Shaping a minibinder against MoaC

The surface covered by this binder lay on an Actinomycetota MoaC, the cyclic pyranopterin monophosphate synthase of molybdenum cofactor biosynthesis. It comprised a helix face rich in small side chains, the loop after it, and a neighboring strand leading into another helical segment.

Target sequence: MTVDDRARADGTTRIVEVGEKPETAREATAEAWLVTTTETVGALVAGTKKGSPIETAKVAGMIGVKKTPDLLPHCHPVRVTGADVTVEPNVAEGRIHVVTTVRAFDRTGVEMEALTSVSIAALSLYDTAKAFDRSARIEGVRLLAKSGGRSGEYHAPG

Starting design, a helical minibinder of 66 residues: GEEAIRELLRMVERKMEADKGEPLTEQEKFMRGFRVLLREAARMGFTDEEIQEALRRFRKLFDAMN

Structure prediction before any mutation:
Amino acid sequence: MTVDDRARADGTTRIVEVGEKPETAREATAEAWLVTTTETVGALVAGTKKGSPIETAKVAGMIGVKKTPDLLPHCHPVRVTGADVTVEPNVAEGRIHVVTTVRAFDRTGVEMEALTSVSIAALSLYDTAKAFDRSARIEGVRLLAKSGGRSGEYHAPG
Amino acid sequence: GEEAIRELLRMVERKMEADKGEPLTEQEKFMRGFRVLLREAARMGFTDEEIQEALRRFRKLFDAMN
Repeated sequence: MTVDDRARADGTTRIVEVGEKPETAREATAEAWLVTTTETVGALVAGTKKGSPIETAKVAGMIGVKKTPDLLPHCHPVRVTGADVTVEPNVAEGRIHVVTTVRAFDRTGVEMEALTSVSIAALSLYDTAKAFDRSARIEGVRLLAKSGGRSGEYHAPG
Repeated sequence: GEEAIRELLRMVERKMEADKGEPLTEQEKFMRGFRVLLREAARMGFTDEEIQEALRRFRKLFDAMN
């Protein structure tokens, strides 16, 4: 979704038709945060005998990139050429930062793939965190940057 | 640094040894050692990266003892 097709006279909004756009290199970066307690972040970093929730969340984020058109009804499949999911705990601040960058070569951008990725990675973290802190929150899901396509570059404010 | 992490883990290990034989679940023993780690790391001025490394080593140490 890269072009704001303002509401038509009848109030209708629709997905920009992608067949008229050139295929270009596309990139998008999104973030999310799991906000909880020092103790909970520490427990996730320590992990369990069965593995690391931090590493599991990275895998969940990659799956989210691939599953976006299956989950979001107006998203078309996109030729994703690469993705990077980072999951960075901050024990003292009681929060975990998730960032996904997605790259593609296609007629549409990958903003929704990046946003879905961080959302699913954050949910994976929450799934473990809830045993320690029922009040854990996923916050700040947003687009940080995008490039490519007719609408040009975007960089979120600071 | 490495020496400080080893010192911290010796403190945590002493706590785990003191908790042996107590009527505590495995989760309770884990949390008691874990809290010593966090408290002492803060007191010793550990960076977040040092805390994370200490936590990963604590998991291994705890699993070997339990």

All structures and binding outcomes here were computed, and none was measured.

The binder's second helix lay over target E39, G42 and A43. Its third helix reached from target P89 to A92, across V45 and A46, to the loop of G47, T48 and K49. Each variant added several mutations to the working design, meaning the best design so far. Below, target residues are marked as such, and all others belong to the binder.

The first variant combined E26R, L38M and Q52M. E26 had formed a salt bridge with target K49, L38 had grazed target T38, E39 and V91, and Q52 had rested on target V45 and P89, hydrogen bonding to the proline's backbone. Predicted affinity was far lower. No reliable pose emerged, so any explanation is an inference, but methionine could not donate glutamine's hydrogen bond, and arginine may have repelled the lysine.

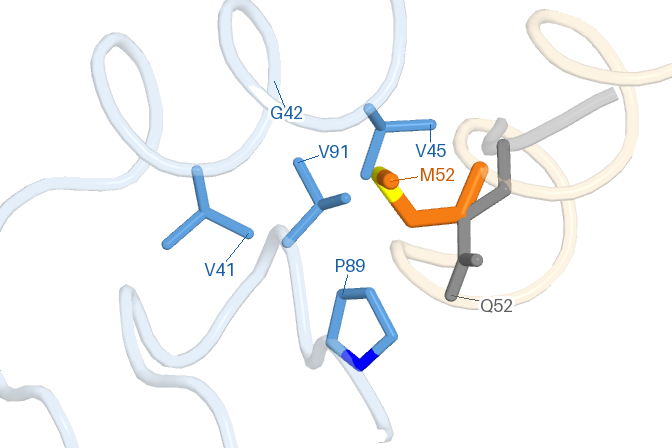
Q52M is overlaid on the earlier pose, with the old side chain gray, the new one orange, and target residues including V45, P89 and V91 blue. In every panel, a dashed line is a polar contact in that particular model; the text follows the consensus of the predictions, so the two can differ.

Next came D48A, I51K, R59S and N66D. D48 had hydrogen bonded to the backbone of target V91 and A92, and I51 had touched that valine. R59 had bonded to the backbone of target G47, while N66 had brushed target K49. The variant ranked far worse and could not be placed with confidence. Both ends of the third helix may have lost their hold.

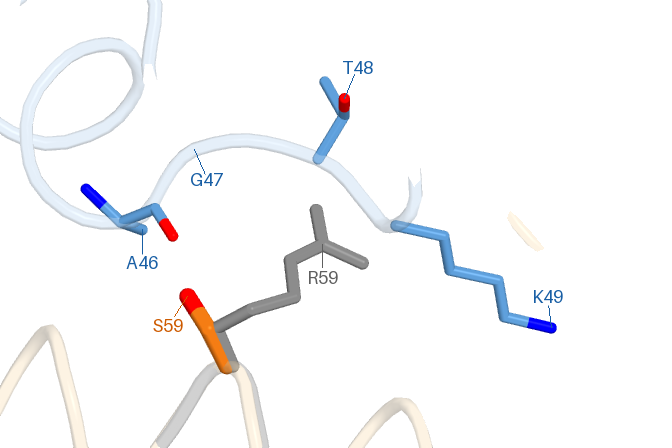
R59S is overlaid on the earlier pose beside target A46, G47, T48 and K49.

E26K, Q27M, F34L and D48E changed the partner of target K49, a glutamine without steady contacts, the ring covering target E39, G42 and A43, and the aspartate beside target V91. Computed binding went down sharply, leaving no dependable pose. Charge reversal or altered packing at position 34 could have been responsible.

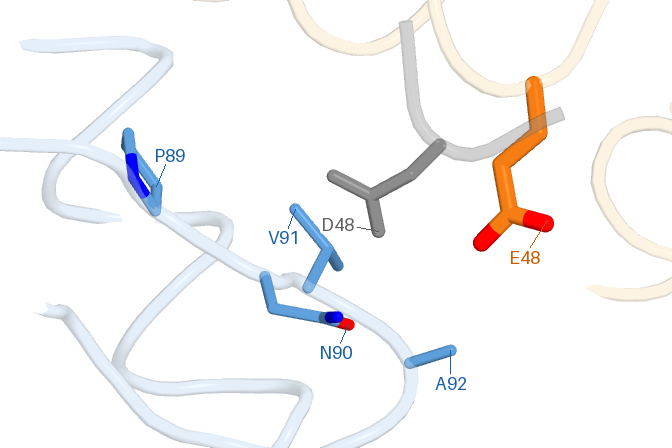
D48E is superimposed on the earlier pose near target N90, V91 and A92.

In the variant with M31A, R35Y and D63Y, the old methionine had touched target E39, the arginine had formed a salt bridge with it, and the aspartate had leaned on target K49. The set was predicted to impair binding greatly. Its pose was uncertain, but target E39 probably lost both nonpolar cover and its charged partner.

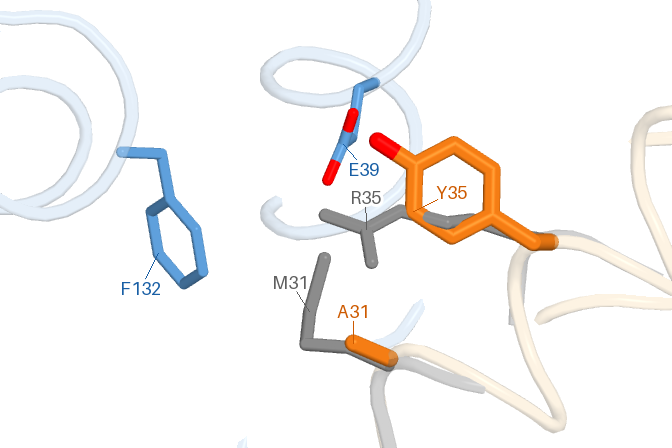
R35Y and M31A are overlaid on the earlier pose with target E39 and F132.

D48W, Q52F and L55I all fell on the third helix. D48 and Q52 had bonded to the target backbone, and L55 had sat against target G42, V45 and A46. This variant was predicted to bind far worse, with no trustworthy placement. Large aromatic rings plausibly fitted badly where smaller polar groups had met the backbone.

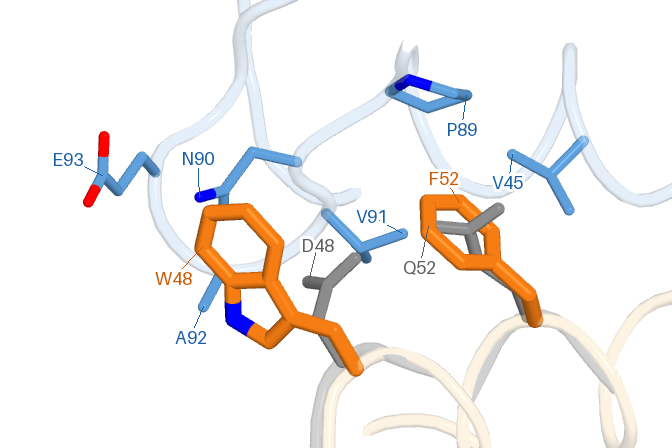
Q52F and D48W appear on the earlier pose near target V45, P89, V91 and A92.

Q52M, L55I, R59Y and D63E replaced a row of side chains running from target P89, over V45 and A46, to K49. Predicted affinity was much lower, and the binder's position was unresolved. Lost backbone hydrogen bonds were one possible cause. Isoleucine also branches closer to the backbone than leucine, so it need not fill the same space.

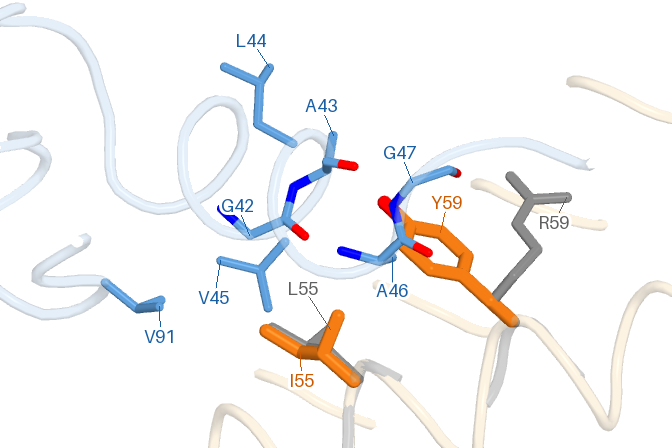
R59Y and L55I are overlaid on the earlier pose along target G42, V45, A46 and G47.

Another variant carried F34L, R35L and D63N. F34 had covered the target helix around G42, R35 had paired with target E39, and D63 had touched target K49. It ranked far worse and gave no convincing pose. Removing the arginine may again have left the target's glutamate without a countercharge.

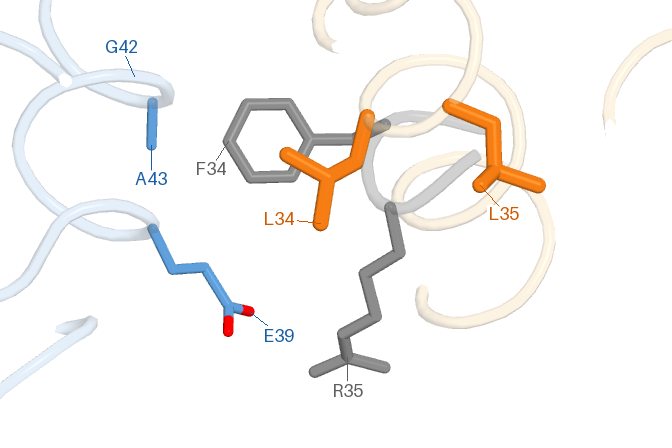
F34L and R35L are set on the earlier pose against target E39, G42 and A43.

E26D, M31F, F34H and R35A reworked the second helix, altering the bridge to target K49 and the side chains surrounding target E39. Computed binding went far down. Without a reliable structure the cause stayed open, although alanine could replace neither the reach nor the charge of arginine.

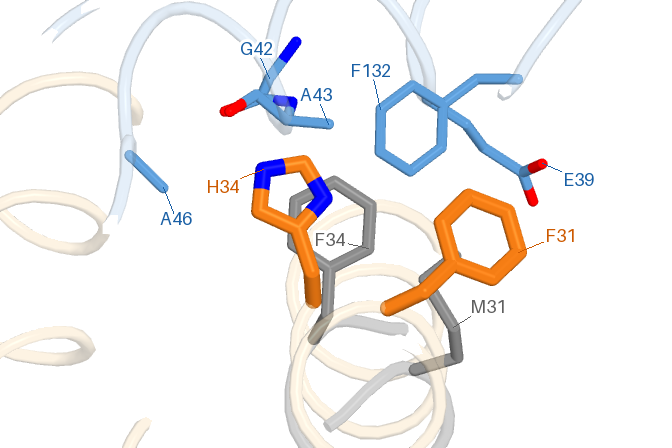
F34H and M31F are shown with target E39, G42, A43 and F132.

R35Y, Q52K, L55H and R56M followed. R35 had bridged to target E39, Q52 and L55 had both rested on target V45, and R56 had only skimmed it. The variant was predicted to bind much worse and lacked a clear pose. Besides the missing salt bridge, polar histidine may have suited the nonpolar patch less well than leucine.

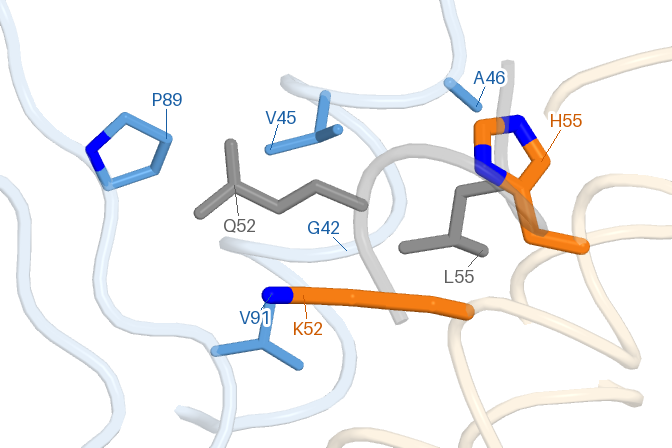
L55H and Q52K are shown near target G42, V45, A46 and P89.

E26Q, Q52K and N66W altered the salt bridge to target K49, the glutamine at target P89, and the terminal residue that brushed target K49. Predicted affinity was lower. K52 kept the backbone hydrogen bond and added contact with target V91 and a salt bridge to target E88, but Q26 and W66 made no steady contacts. Binder E49 also now lay near target E88, and repulsion between these acids may have helped outweigh the gains.

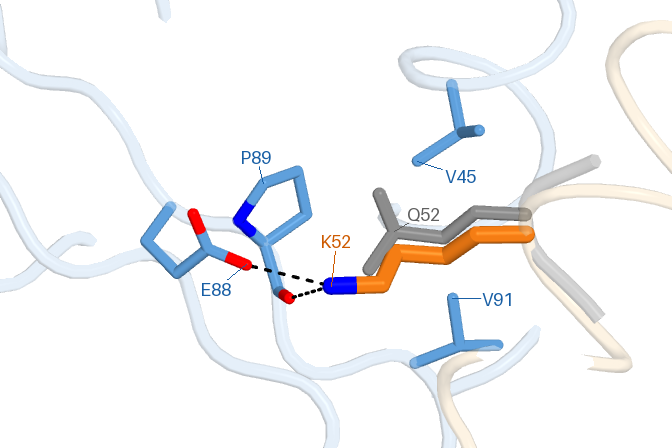
Q52K is shown among target V45, E88, P89 and V91.

With R35Q, Q52I, R59Q and D63S, the residues replaced had contacted target E39, P89, G47 and K49, respectively. The result ranked far worse, with no dependable placement. Glutamine is polar but shorter than arginine and uncharged, and isoleucine's side chain cannot hydrogen bond, so several polar links probably weakened together.

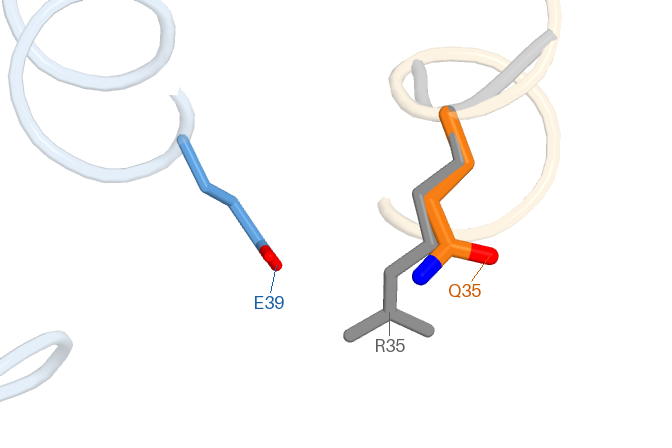
R35Q is overlaid on the earlier pose opposite target E39.

Q27M, F34V and D48E were then combined. Q27 had made no steady contact, F34 had covered target E39, G42 and A43, and D48 had bonded to the backbone of target V91 and A92. Computed binding went up greatly, and this became the working design.

M27 reached target F132, V34 touched only target G42, and E48 kept the backbone bonds. Elsewhere, F30 settled on target A43 and A46, M31 gained target A43, and D63 left target K49. The smaller valine may have let its neighbors approach the target helix. Q27M and D48E had fared poorly alongside E26K and F34L, so the difference between those two variants lay at position 26, position 34 or both.

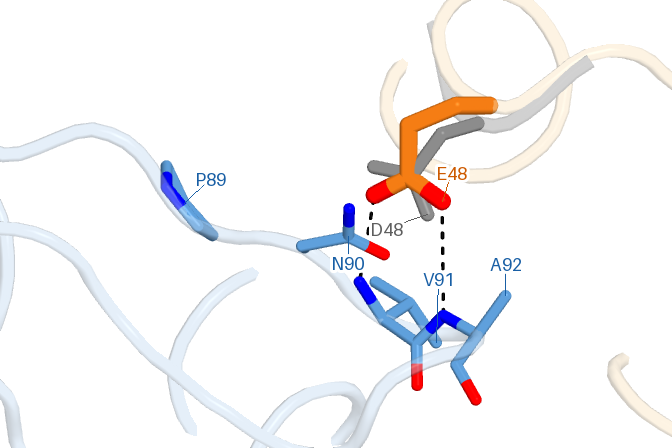
D48E is shown beside target P89, N90, V91 and A92.

On this new background came F30L, Q52M and L55F. F30 had covered target A43 and A46, Q52 had bonded to target P89, and L55 had nestled among target G42, V45, A46 and V91. Predicted affinity was far lower, and no reliable pose was found. Phenylalanine may have crowded the leucine's site, while methionine again removed a hydrogen bond donor.

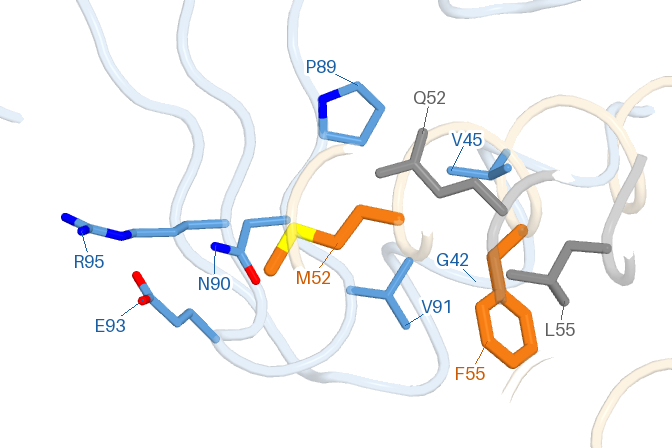
L55F and Q52M are overlaid on the earlier pose near target G42, V45, P89 and V91.

E26Q, M31Y and I51Y changed the partner of target K49, the methionine against target E39, A43 and F132, and the isoleucine on target V91. Together they were predicted to impair binding severely. The pose was uncertain, but bulky tyrosines may have held the helices away from the surface.

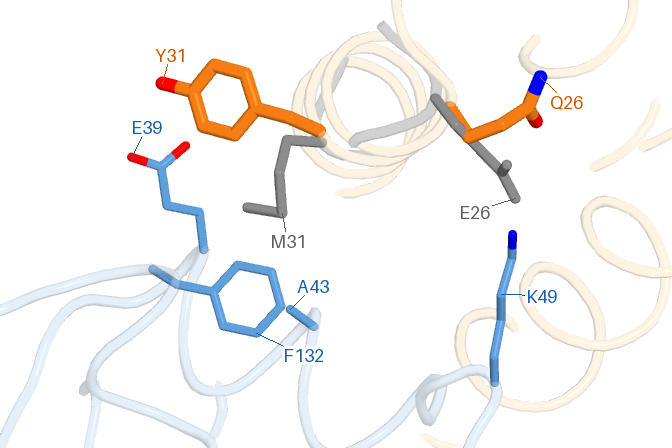
M31Y and E26Q appear on the earlier pose with target E39, A43, K49 and F132.

The next set was E26F, E48A, L55K and R56P. E26 had paired with target K49 and E48 with the target backbone, while L55 had pressed on target V45 and A46 and R56 had grazed them. The variant ranked far worse and could not be placed reliably. Lysine likely brought charge into a nonpolar patch, and proline may have distorted the third helix.

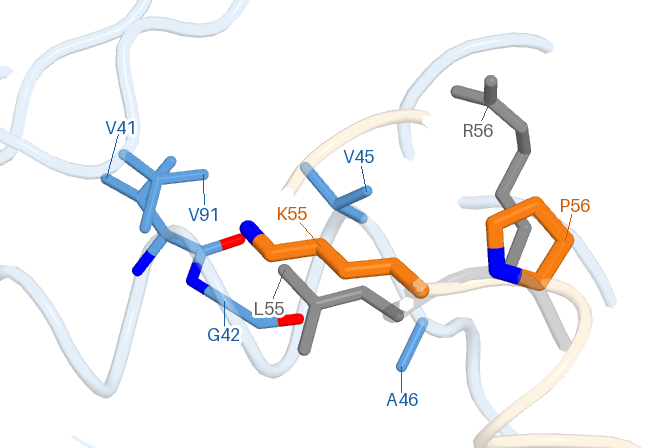
L55K and R56P are superimposed on the earlier pose near target G42, V45, A46 and V91.

L38A, I51Q, R56D and R59H were tried together. L38 had lain against target T38, E39 and V91, I51 against the same valine, R56 lightly against target V45 and A46, and R59 along the target loop at G47. Computed binding went down steeply, with no clear pose. Reduced nonpolar packing and a histidine too short to reach the loop were plausible causes.

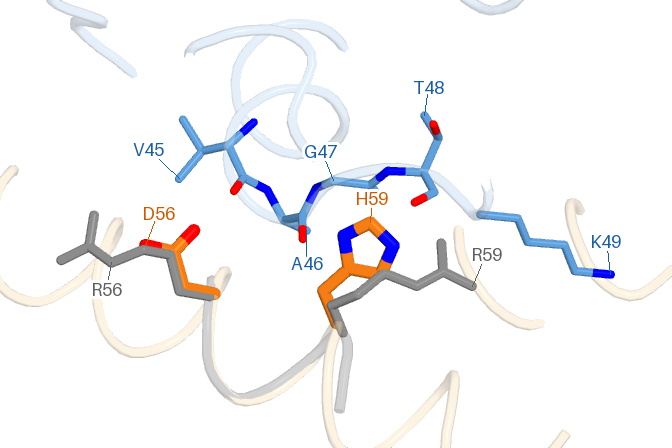
R59H and R56D are overlaid on the earlier pose beside target V45, A46, G47 and T48.

Another combination was E26L, F46M, E48N and R56K. E26 had bridged to target K49, the loop residue F46 had no steady target contact, E48 had bonded to the backbone of target V91 and A92, and R56 had skimmed target V45 and A46. This variant was predicted to bind better and became the working design.

N48 now hydrogen bonded to the backbone of target P89 and V91, and K56 rested on target V45. Neither L26 nor M46 made steady target contact, and L38 lost its packing against target V91. Asparagine can both donate and accept hydrogen bonds, which may have suited this stretch of backbone, though no mutation was isolated. The salt bridge to target K49 was evidently dispensable here.

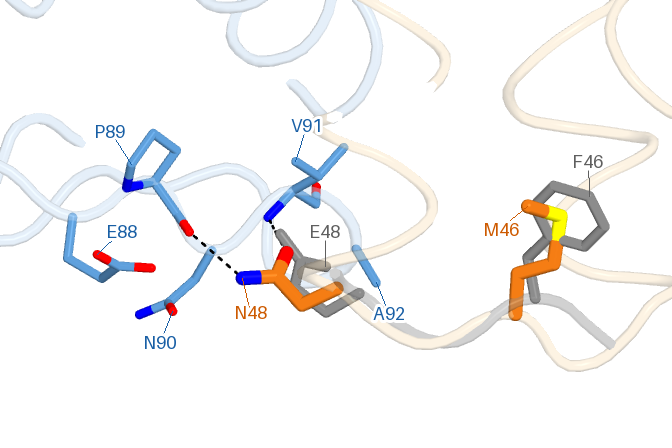
E48N and F46M are shown with target E88, P89, N90, V91 and A92.

F30I, R35Y, L38H and N48D then replaced the ring on target A43 and A46, the partner of target E39, the leucine on target T38 and E39, and the backbone-bonding asparagine. Predicted affinity was much lower, and the pose was unresolved. Loss of the salt bridge and nearby packing probably contributed, and aspartate could not donate a hydrogen bond as asparagine could.

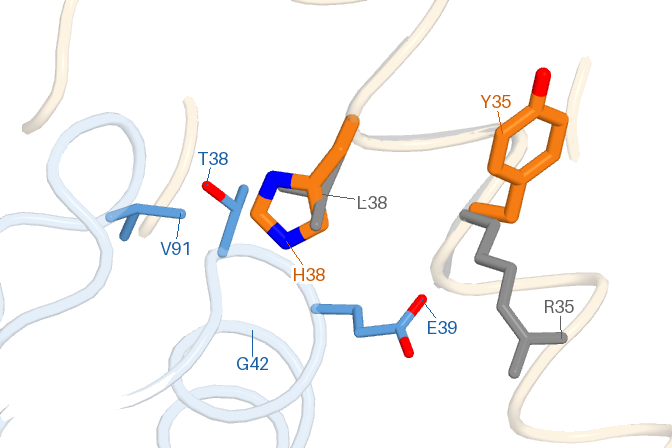
L38H and R35Y are set on the earlier pose near target T38, E39, G42 and V91.

V34I, I51M and K56R exchanged side chains that had touched target G42, V91 and V45, respectively. Computed binding was essentially unchanged, so the working design was kept. I34 added contact with target E39, M51 stayed on target V91, R56 only grazed target V45 and A46, and N48 gained a hydrogen bond to target E88. These chemically similar replacements perhaps traded small gains for small losses.

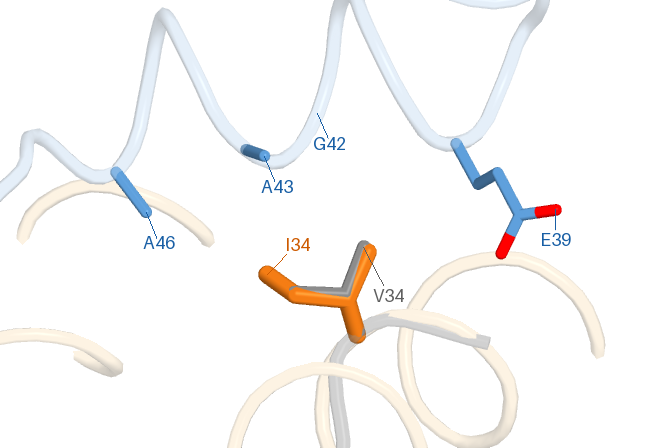
V34I is shown against target E39, G42, A43 and A46.

The best design overall carried E26L, Q27M, F34V, F46M, D48N and R56K. It ranked far better than the start, and its interface was predicted with confidence.

Final sequence: GEEAIRELLRMVERKMEADKGEPLTLMEKFMRGVRVLLREAARMGMTNEEIQEALKRFRKLFDAMN

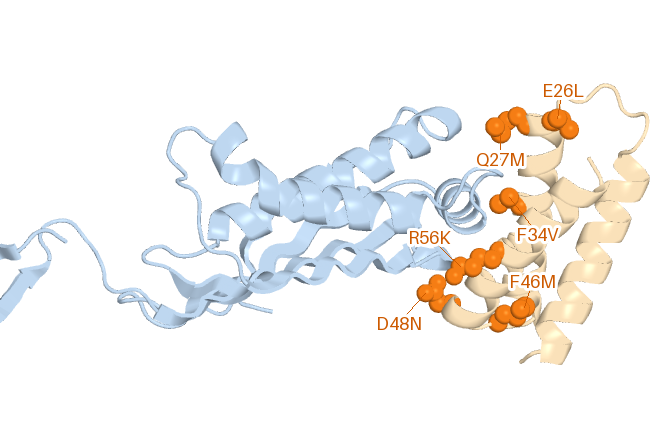
The final complex shows the target in pale blue and the binder in pale orange, with side chains that differ from the start as orange spheres.

For this target, the predictions favored close nonpolar packing bordered by polar links, although the grouped mutations left each individual preference an inference. On the second helix, that meant a compact branched residue such as valine or isoleucine at position 34 over target G42, phenylalanine at 30 on target A43 and A46, methionines at 27 and 31 reaching target F132, and leucine at 38 on target T38 and E39. On the third helix, it meant leucine at 55 in the patch around target V45, lysine at 56 alongside, and isoleucine or methionine at 51 on target V91.

The favored polar links were a salt bridge from R35 to target E39 and hydrogen bonds to the target backbone, from the amides of N48 and Q52 around target P89 and from R59 to target G47. Every variant that replaced R35, Q52, L55 or R59 ranked worse, whereas contact with target K49 could be given up. The predictions argued against charged or polar groups at 51 and 55, aromatic rings at 31, 48, 51, 52 or 55, and proline within the third helix.